The target is Protein GrpE from Pasteurella skyensis.

Target sequence: MTNKTESNQPEQEIEIPTELQEEAGQQEELQQESPQKEETIETQGEQTSDNDELAIAQARIAELETYIAEADNREKDILLRAKAENENTRRRAEQDVEKAHKFALEKFSKELLNVVDNLERALETLEGVDETIKPLIEGVELTHKELTAVLSRHGIQVFGEIGEAFNPEMHQAISQKDAEGIESNHISVVLQKGYKLNDRVIRDAMVMVAP

Starting minibinder sequence: SDEEDDFLSDEDLEFVLEVFFVLIKNAYRQAKIFGMKKKALIKAIEQIMVLFKKVTGGEKAFKKLKKMVYDKIEDSDDADELVELLDEAMEELQ

In silico complex, binder last:
């Protein structure tokens, strides 16, 4: 319990290696540790003991240097692994944000094509209607024109028009319908226009083909 | 650079900005033709801007959208009014 005093060296907690020799205890024992110095024959033993003590001290220094080098290497490994893990975590988080934005952009683009379809359907429905709603028709027409221009400027092209040769990579044939002036296996009716971004099809055209 | 953190290319952002500009301009034009109340127009613009914020990440793109309004709307009173409506809609989303 009482560390009394002797300890003295500022030993607070505990287990200190004997290498804090200024302070701590361990084993000992040995009637030797202290008694060796007190036995006067230590002049000779001190001579022999000096050579032996130097050799023991040098071996202990080498052992401690190896231990410190190994501990430094372990510490460097831990720091490198922690840094790599932090970097991977940050990179994954950045990728997740990028994926979320790209997914939202793709979804937005597909929904925008539905808006274009609805504007076209509205214009077809409003053909020949009362002149009192002409400003509404003109507003819808202008909106459709401006959206189509934006699509075209950004590489989104419409396809699937009457007279085109049927292509199963771009068109979905719902049924067959004969049409004057249309060759066999060519588009005779367009039910829904297709769109491609550069060479990539975003949406197939839904069509009828001539038999 | 800081633009890489937005995850949209300049081309993709320009596409999105032009689409939203067309939608907002048309909503404003129709509201003036049919005499829509300002509060109702702000709510309609808010619905559009919810999607805008989700697609673009928000603040930098919004400044560019307002600049596009000033650049492309010839009537400066209309441009000022539309930007004021856009600011009010975005403030209510925060």

Nothing here was tested at the bench: every structure and every effect on binding is a model's prediction.

Problem. How does the starting binder, our first incumbent, respond to F7L/V19P/A27I/K54A?

Solution. The set is predicted to be very harmful, and the incumbent stays. Binder V19, in helix 1, lay against target F108, L112 and L147, and loop residue F7 against target V97 and H101; A27 and K54 made no steady contact. The variant cannot be placed reliably. Proline lacks the backbone NH a helix needs, making V19P the likeliest cause.

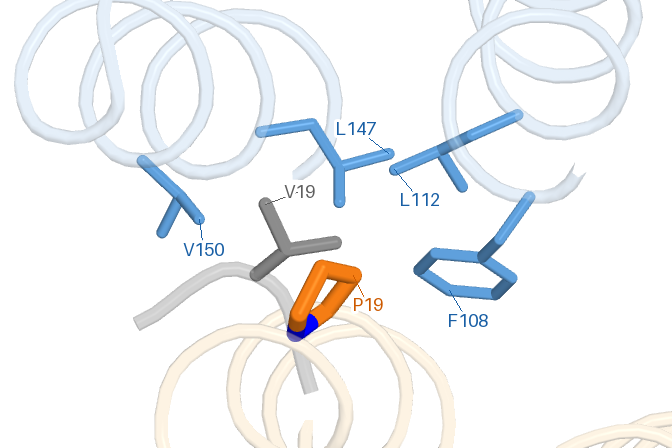
V19P near target F108, L112 and L147, with the old side chain gray, the new one orange and target residues blue. The close-ups each come from a single predicted structure, whose polar contacts are dashed; the text goes by what most predictions agree on, which may be fewer bonds.

Problem. What does F7L/F15Q/E18Q do to the incumbent?

Solution. It ranks far lower and is dropped. In binder helix 1, F15 sat among target V150, L151, H154 and I156, while E18 formed a salt bridge with R153 and a hydrogen bond to H154. No dependable binding arrangement remains. Glutamine supplies neither an oily ring nor a negative charge, so either loss could matter.

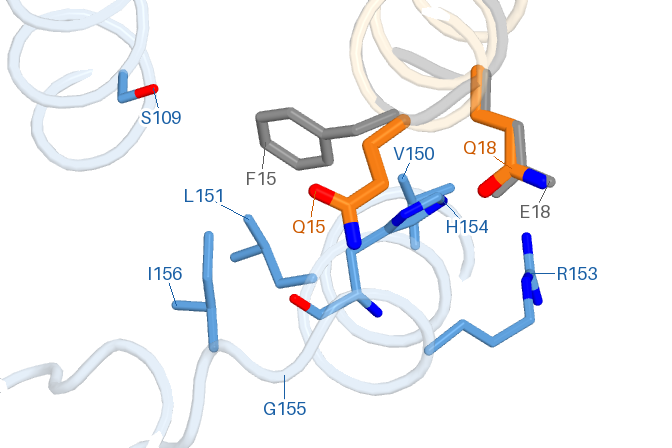
F15Q/E18Q near target V150, L151, R153 and H154, with the variant laid onto the earlier design's pose.

Problem. How does E11R/E14L/F20E/K25I, all in binder helix 1, fare?

Solution. These mutations are predicted to be harmful and are not kept. Binder E11 grazed target H154, E14 rested on it, F20 met F108, and K25 paired with E146. The new placement is uncertain. Removing a salt bridge and putting a charge beside an aromatic ring are both plausible costs.

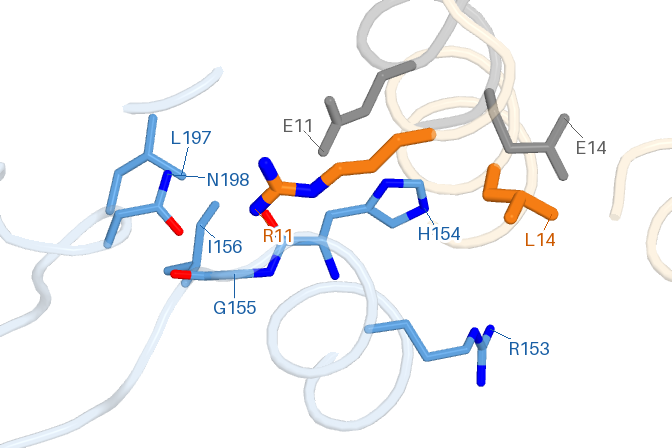
E14L/E11R near target R153 and H154, with the variant laid onto the earlier design's pose.

Problem. What follows from E18D/V19I/R29A?

Solution. The variant ranks lower, leaving the incumbent in place. Binder R29 had hydrogen-bonded to the backbone of target G139 and leaned on L142, which alanine is too short to reproduce. Aspartate shortens the acid facing target R153, and isoleucine adds bulk against F108, L112 and L147. With no trustworthy complex, these possibilities cannot be separated.

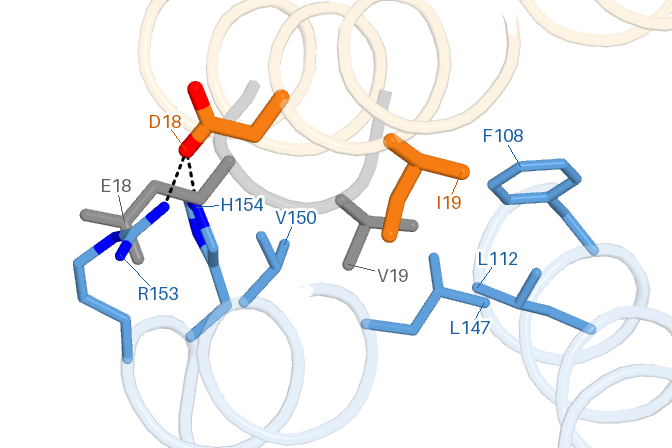
V19I/E18D near target F108, L112, L147 and R153.

Problem. Where does D6E/D12R/F34R/K54R rank?

Solution. Far lower, so it is discarded. Binder D6 only brushed target H101, but the helix 1 residues D12 and F34 rested on target L105 and L136. The model finds no convincing fit for the variant. Arginine may be a poor neighbour for these leucines, especially where it replaces a hydrophobic ring.

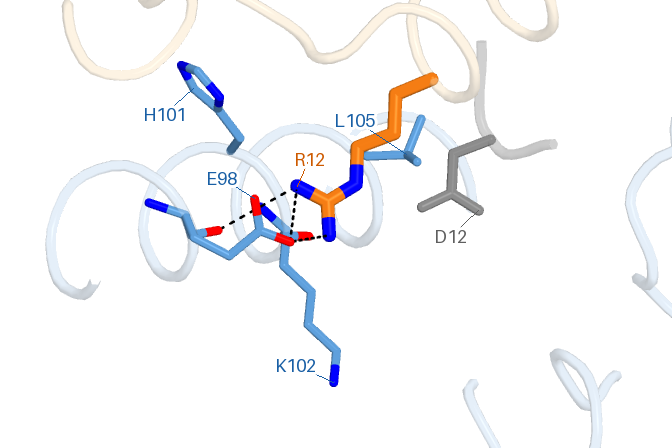
D12R near target H101, K102 and L105.

Problem. What is the effect of F15S/E18R/F20Y/K54E?

Solution. It is predicted to be strongly harmful, and the incumbent holds. The variant has no reliable placement, but chemistry suggests reasons. Serine at binder 15 would leave the patch around target V150, L151 and I156 uncovered, and arginine at binder 18 would face the like charge of target R153.

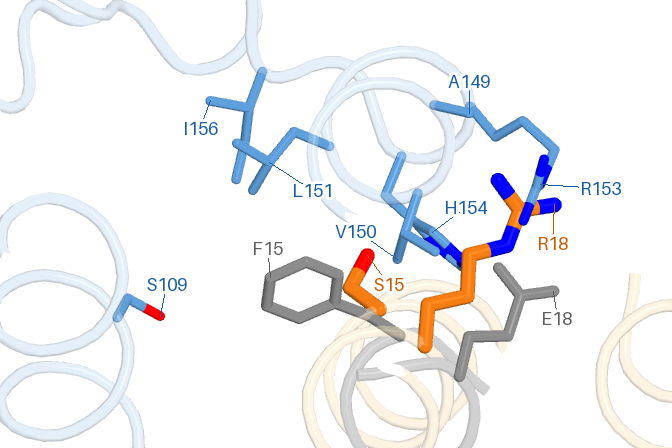
F15S/E18R near target V150, L151, R153 and I156, with the variant laid onto the earlier design's pose.

Problem. How does E11S/Q30M compare with the incumbent?

Solution. The pair is predicted to be helpful and becomes the incumbent. Binder Q30, late in helix 1, only skimmed target P135, L136, G139 and V140, whereas M30 settles against L136 and G139. A flexible, nonpolar side chain probably suits that surface better. Binder S11 grazes target H154 just as E11 did, though its contribution is not isolated.

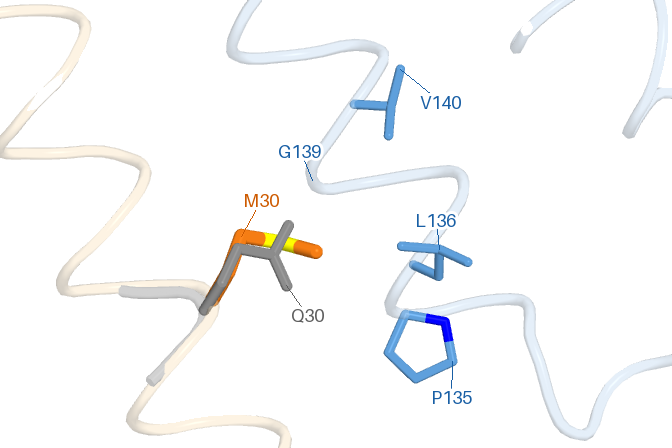
Q30M near target P135, L136, G139 and V140.

Problem. What happens when this binder receives F7G/F20T/R29L/K54T?

Solution. It ranks higher, and all four mutations carry forward. Binder G7 and T20 keep only faint contact with target H101 and F108, L29 lets go of L142, and T54 brushes A104 as K54 did. Elsewhere, the backbone of binder D6 gains a hydrogen bond to target H101, L8 reaches L105 and F15 reaches L112, while V19 loses L147. Shedding bulky side chains may let the binder reseat, but no single mutation can be credited.

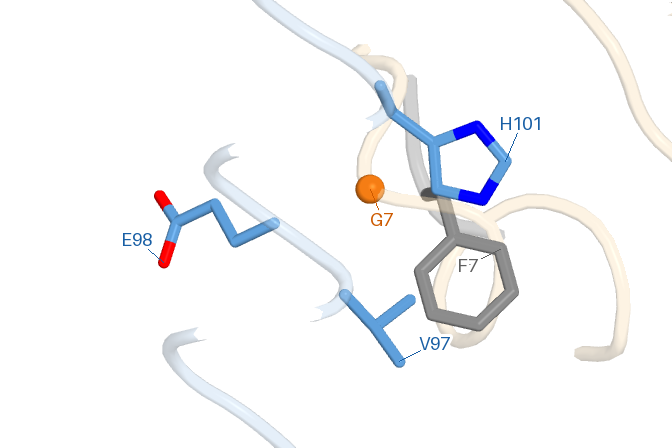
F7G near target V97, E98 and H101.

Problem. How does D5Y/K25N/V55Y/T56N play out?

Solution. The variant ranks lower and is set aside. Binder V55, in helix 2, touched target A104, L105 and F108, with a backbone hydrogen bond to H101. Y55 instead meets A104, K107, F108 and E111, hydrogen-bonding to the last. Binder N25 gives up the salt bridge to target E146, N56 and D6 lose H101, and L8 loses L105; position 5 stays unengaged. The tyrosine's new contacts apparently do not repay these losses.

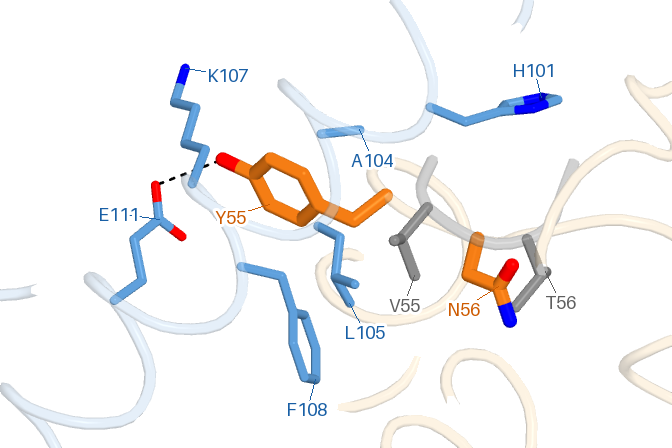
V55Y/T56N near target H101, A104, F108 and E111.

Problem. What does the model make of G7P/S11V/N26Q?

Solution. It predicts the set to be harmful, so nothing is carried forward. Binder P7 presses on target H101, but D6 loses its backbone hydrogen bond there, perhaps because proline restricts the loop. In helix 1, V11 still just grazes target H154. The longer binder Q26 keeps T143 and adds L142, while its hydrogen bond moves from target E146 to T143.

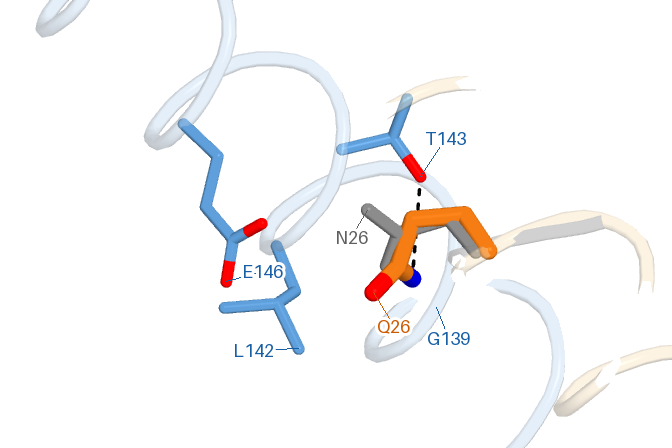
N26Q near target L142, T143 and E146.

Problem. What comes of M30S/F34I?

Solution. A far lower rank, and the incumbent remains. Binder M30 covered target L136 and G139, and F34 covered P135 and L136. With both shortened, the model cannot settle on a complex. This end of helix 1 seems to need side chains with enough reach to cover the nonpolar patch.

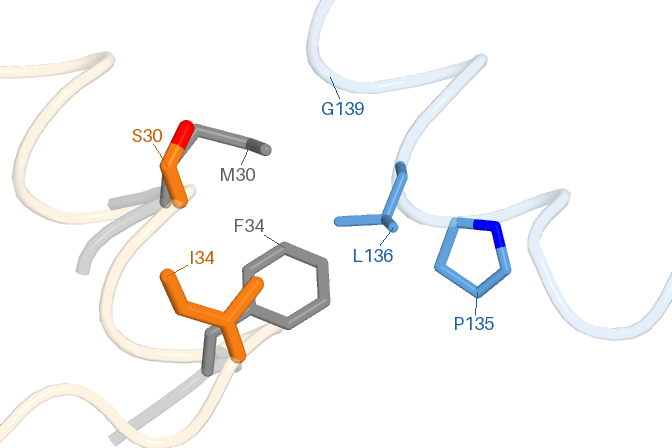
F34I/M30S near target P135, L136 and G139.

Problem. How does the incumbent take G7Y/D12I/N26E/L51T?

Solution. The combination is predicted to be very harmful and is rejected. Binder N26 hydrogen-bonded to target E146, which glutamate could repel. Binder L51, in helix 2, lay against target F108 and E111, where threonine offers less nonpolar surface. Positions 7 and 12 also change beside target H101 and L105, and without a credible complex the cause stays open.

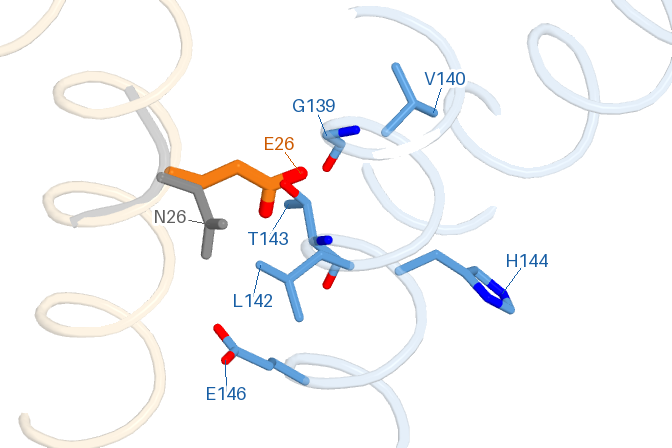
N26E near target T143 and E146, with the variant laid onto the earlier design's pose.

Problem. Where does D12L/F15V/N26F leave the binder?

Solution. It ranks far lower, and the incumbent is retained. Binder F15 spanned target F108, L112, V150, L151, H154 and I156, probably too much ground for valine. F26 cannot supply the side-chain hydrogen bond to target E146, and L12 replaces the aspartate on L105. The variant's placement is unresolved, but added hydrophobicity at 12 and 26 does not rescue it.

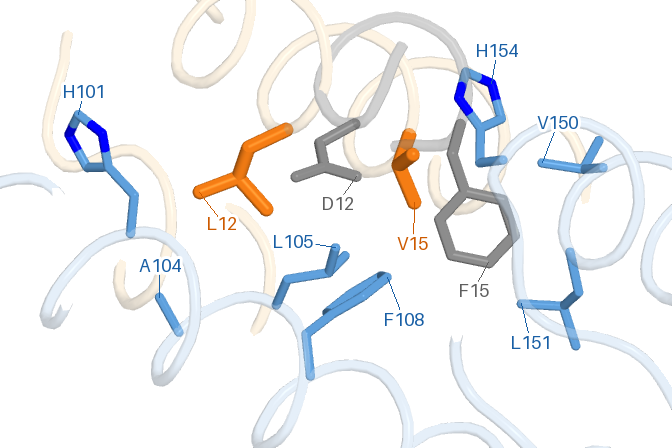
F15V/D12L near target L105, F108, V150 and L151.

Problem. What is the result of E18D/T20I/L23M?

Solution. The trio is predicted to be harmless, ranking about level, so the incumbent stays. Binder D18 preserves the contact with target V150, the salt bridge to R153 and the hydrogen bond to H154. A shorter acid can therefore serve, at least in this setting. Binder I20 sits more firmly on target F108, M23 trades L147 for V115, and L8 loses L105.

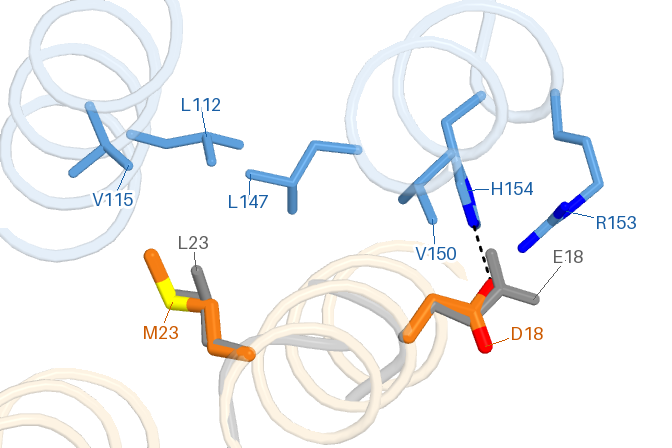
E18D/L23M near target V115, L147, R153 and H154.

Problem. How is S11D/E18V/V22I judged?

Solution. It is predicted to do great harm and is not adopted. Binder V18 still touches target V150 but loses the bonds to R153 and H154. Binder I22 keeps target E146 and L147, and D11 gains a backbone hydrogen bond to H154, while L8, E14 and M30 lose L105, H154 and G139, respectively. The contrast with D18 suggests that the negative charge matters.

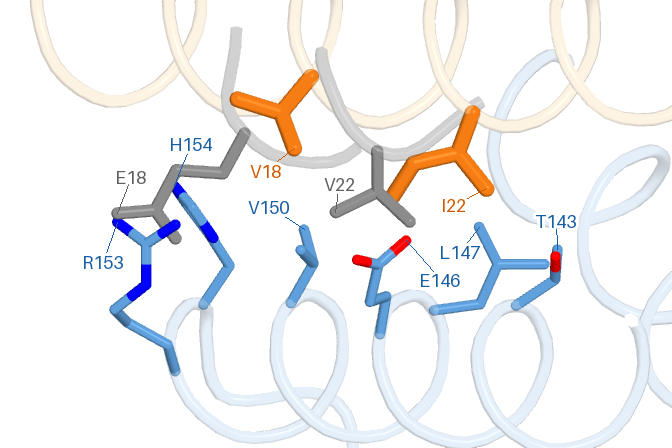
V22I/E18V near target E146, L147, V150 and R153.

Problem. What does E14Q/V19A/V55A bring?

Solution. The variant ranks higher and takes over as incumbent. Binder Q14 still rests on target H154, and A19 keeps F108 and L112. A55 retains only F108, giving up target H101, A104 and L105, and binder L8 also loses L105. These contacts do not explain the gain. Alanine favors helices and may ease crowding, which would fit the lower ranks of variants carrying P19, I19 or Y55.

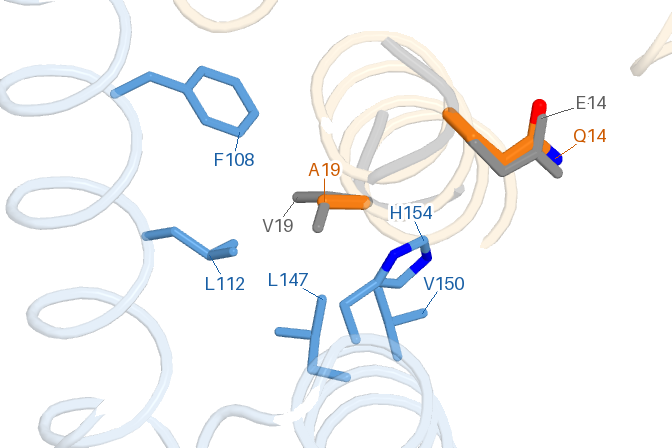
V19A/E14Q near target F108, L112 and H154.

Problem. How does I33Q/K43A measure up?

Solution. It is predicted to be harmless, with no clear change in rank, and the incumbent stands. Binder residue 33 only skims target P135 either way, and residue 43, in helix 2, has no steady target contact. Both appear peripheral.

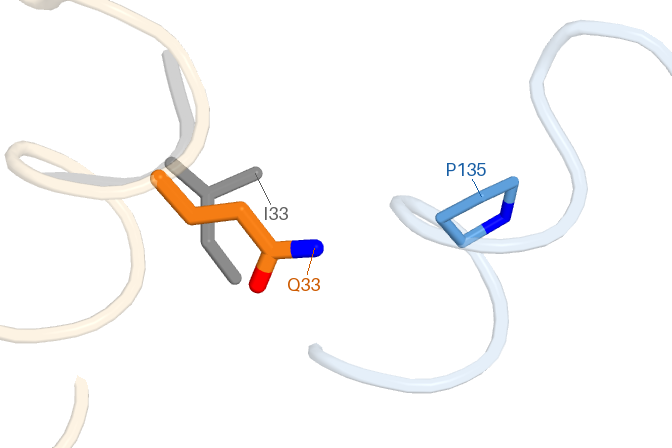
I33Q beside target P135.

The best design overall carries F7G/E11S/E14Q/V19A/F20T/R29L/Q30M/K54T/V55A. It ranks far higher than the start, and its interface is predicted with confidence.

Final sequence: SDEEDDGLSDSDLQFVLEATFVLIKNAYLMAKIFGMKKKALIKAIEQIMVLFKTATGGEKAFKKLKKMVYDKIEDSDDADELVELLDEAMEELQ

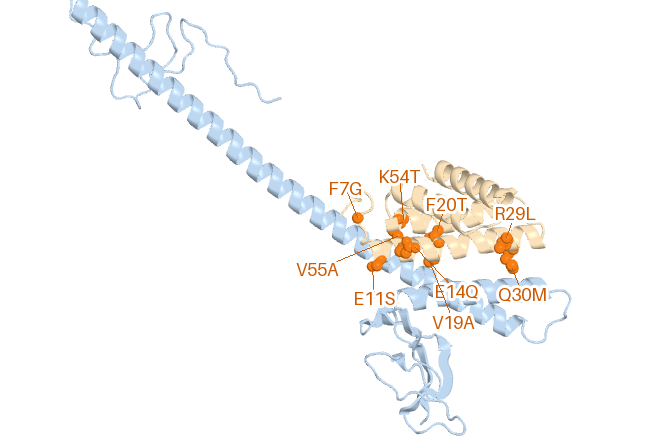
The final complex, with the target pale blue, the binder pale orange and side chains that differ from the start as orange spheres.

The predictions favor a binder whose first helix covers the target's nonpolar face. At its core is a large aromatic residue, binder F15, against target L105, F108, L112, V150, L151, H154 and I156. Binder V16, a small A19, V22 and L23 extend the cover over target F108, L112 and L147, while L51 and a small A55 reach F108 from helix 2. At the far end, target P135, L136 and G139 suit sizeable hydrophobic side chains such as M30 and F34.

Along the edge, the favored partners are polar: an acid at binder 18 for target R153 and H154, lysine at 25 for E146, and asparagine at 26 for T143 and E146. The best design also keeps D12 on target L105, Q14 on H154, and a flexible G7 beside the backbone hydrogen bond from D6 to H101.

The predictions disfavor proline within helix 1, smaller residues at 15, shortening 30 and 34 together, losing the acid at 18, and placing like charges opposite target R153 or E146. Because every round combines mutations, these preferences remain inferences about each position.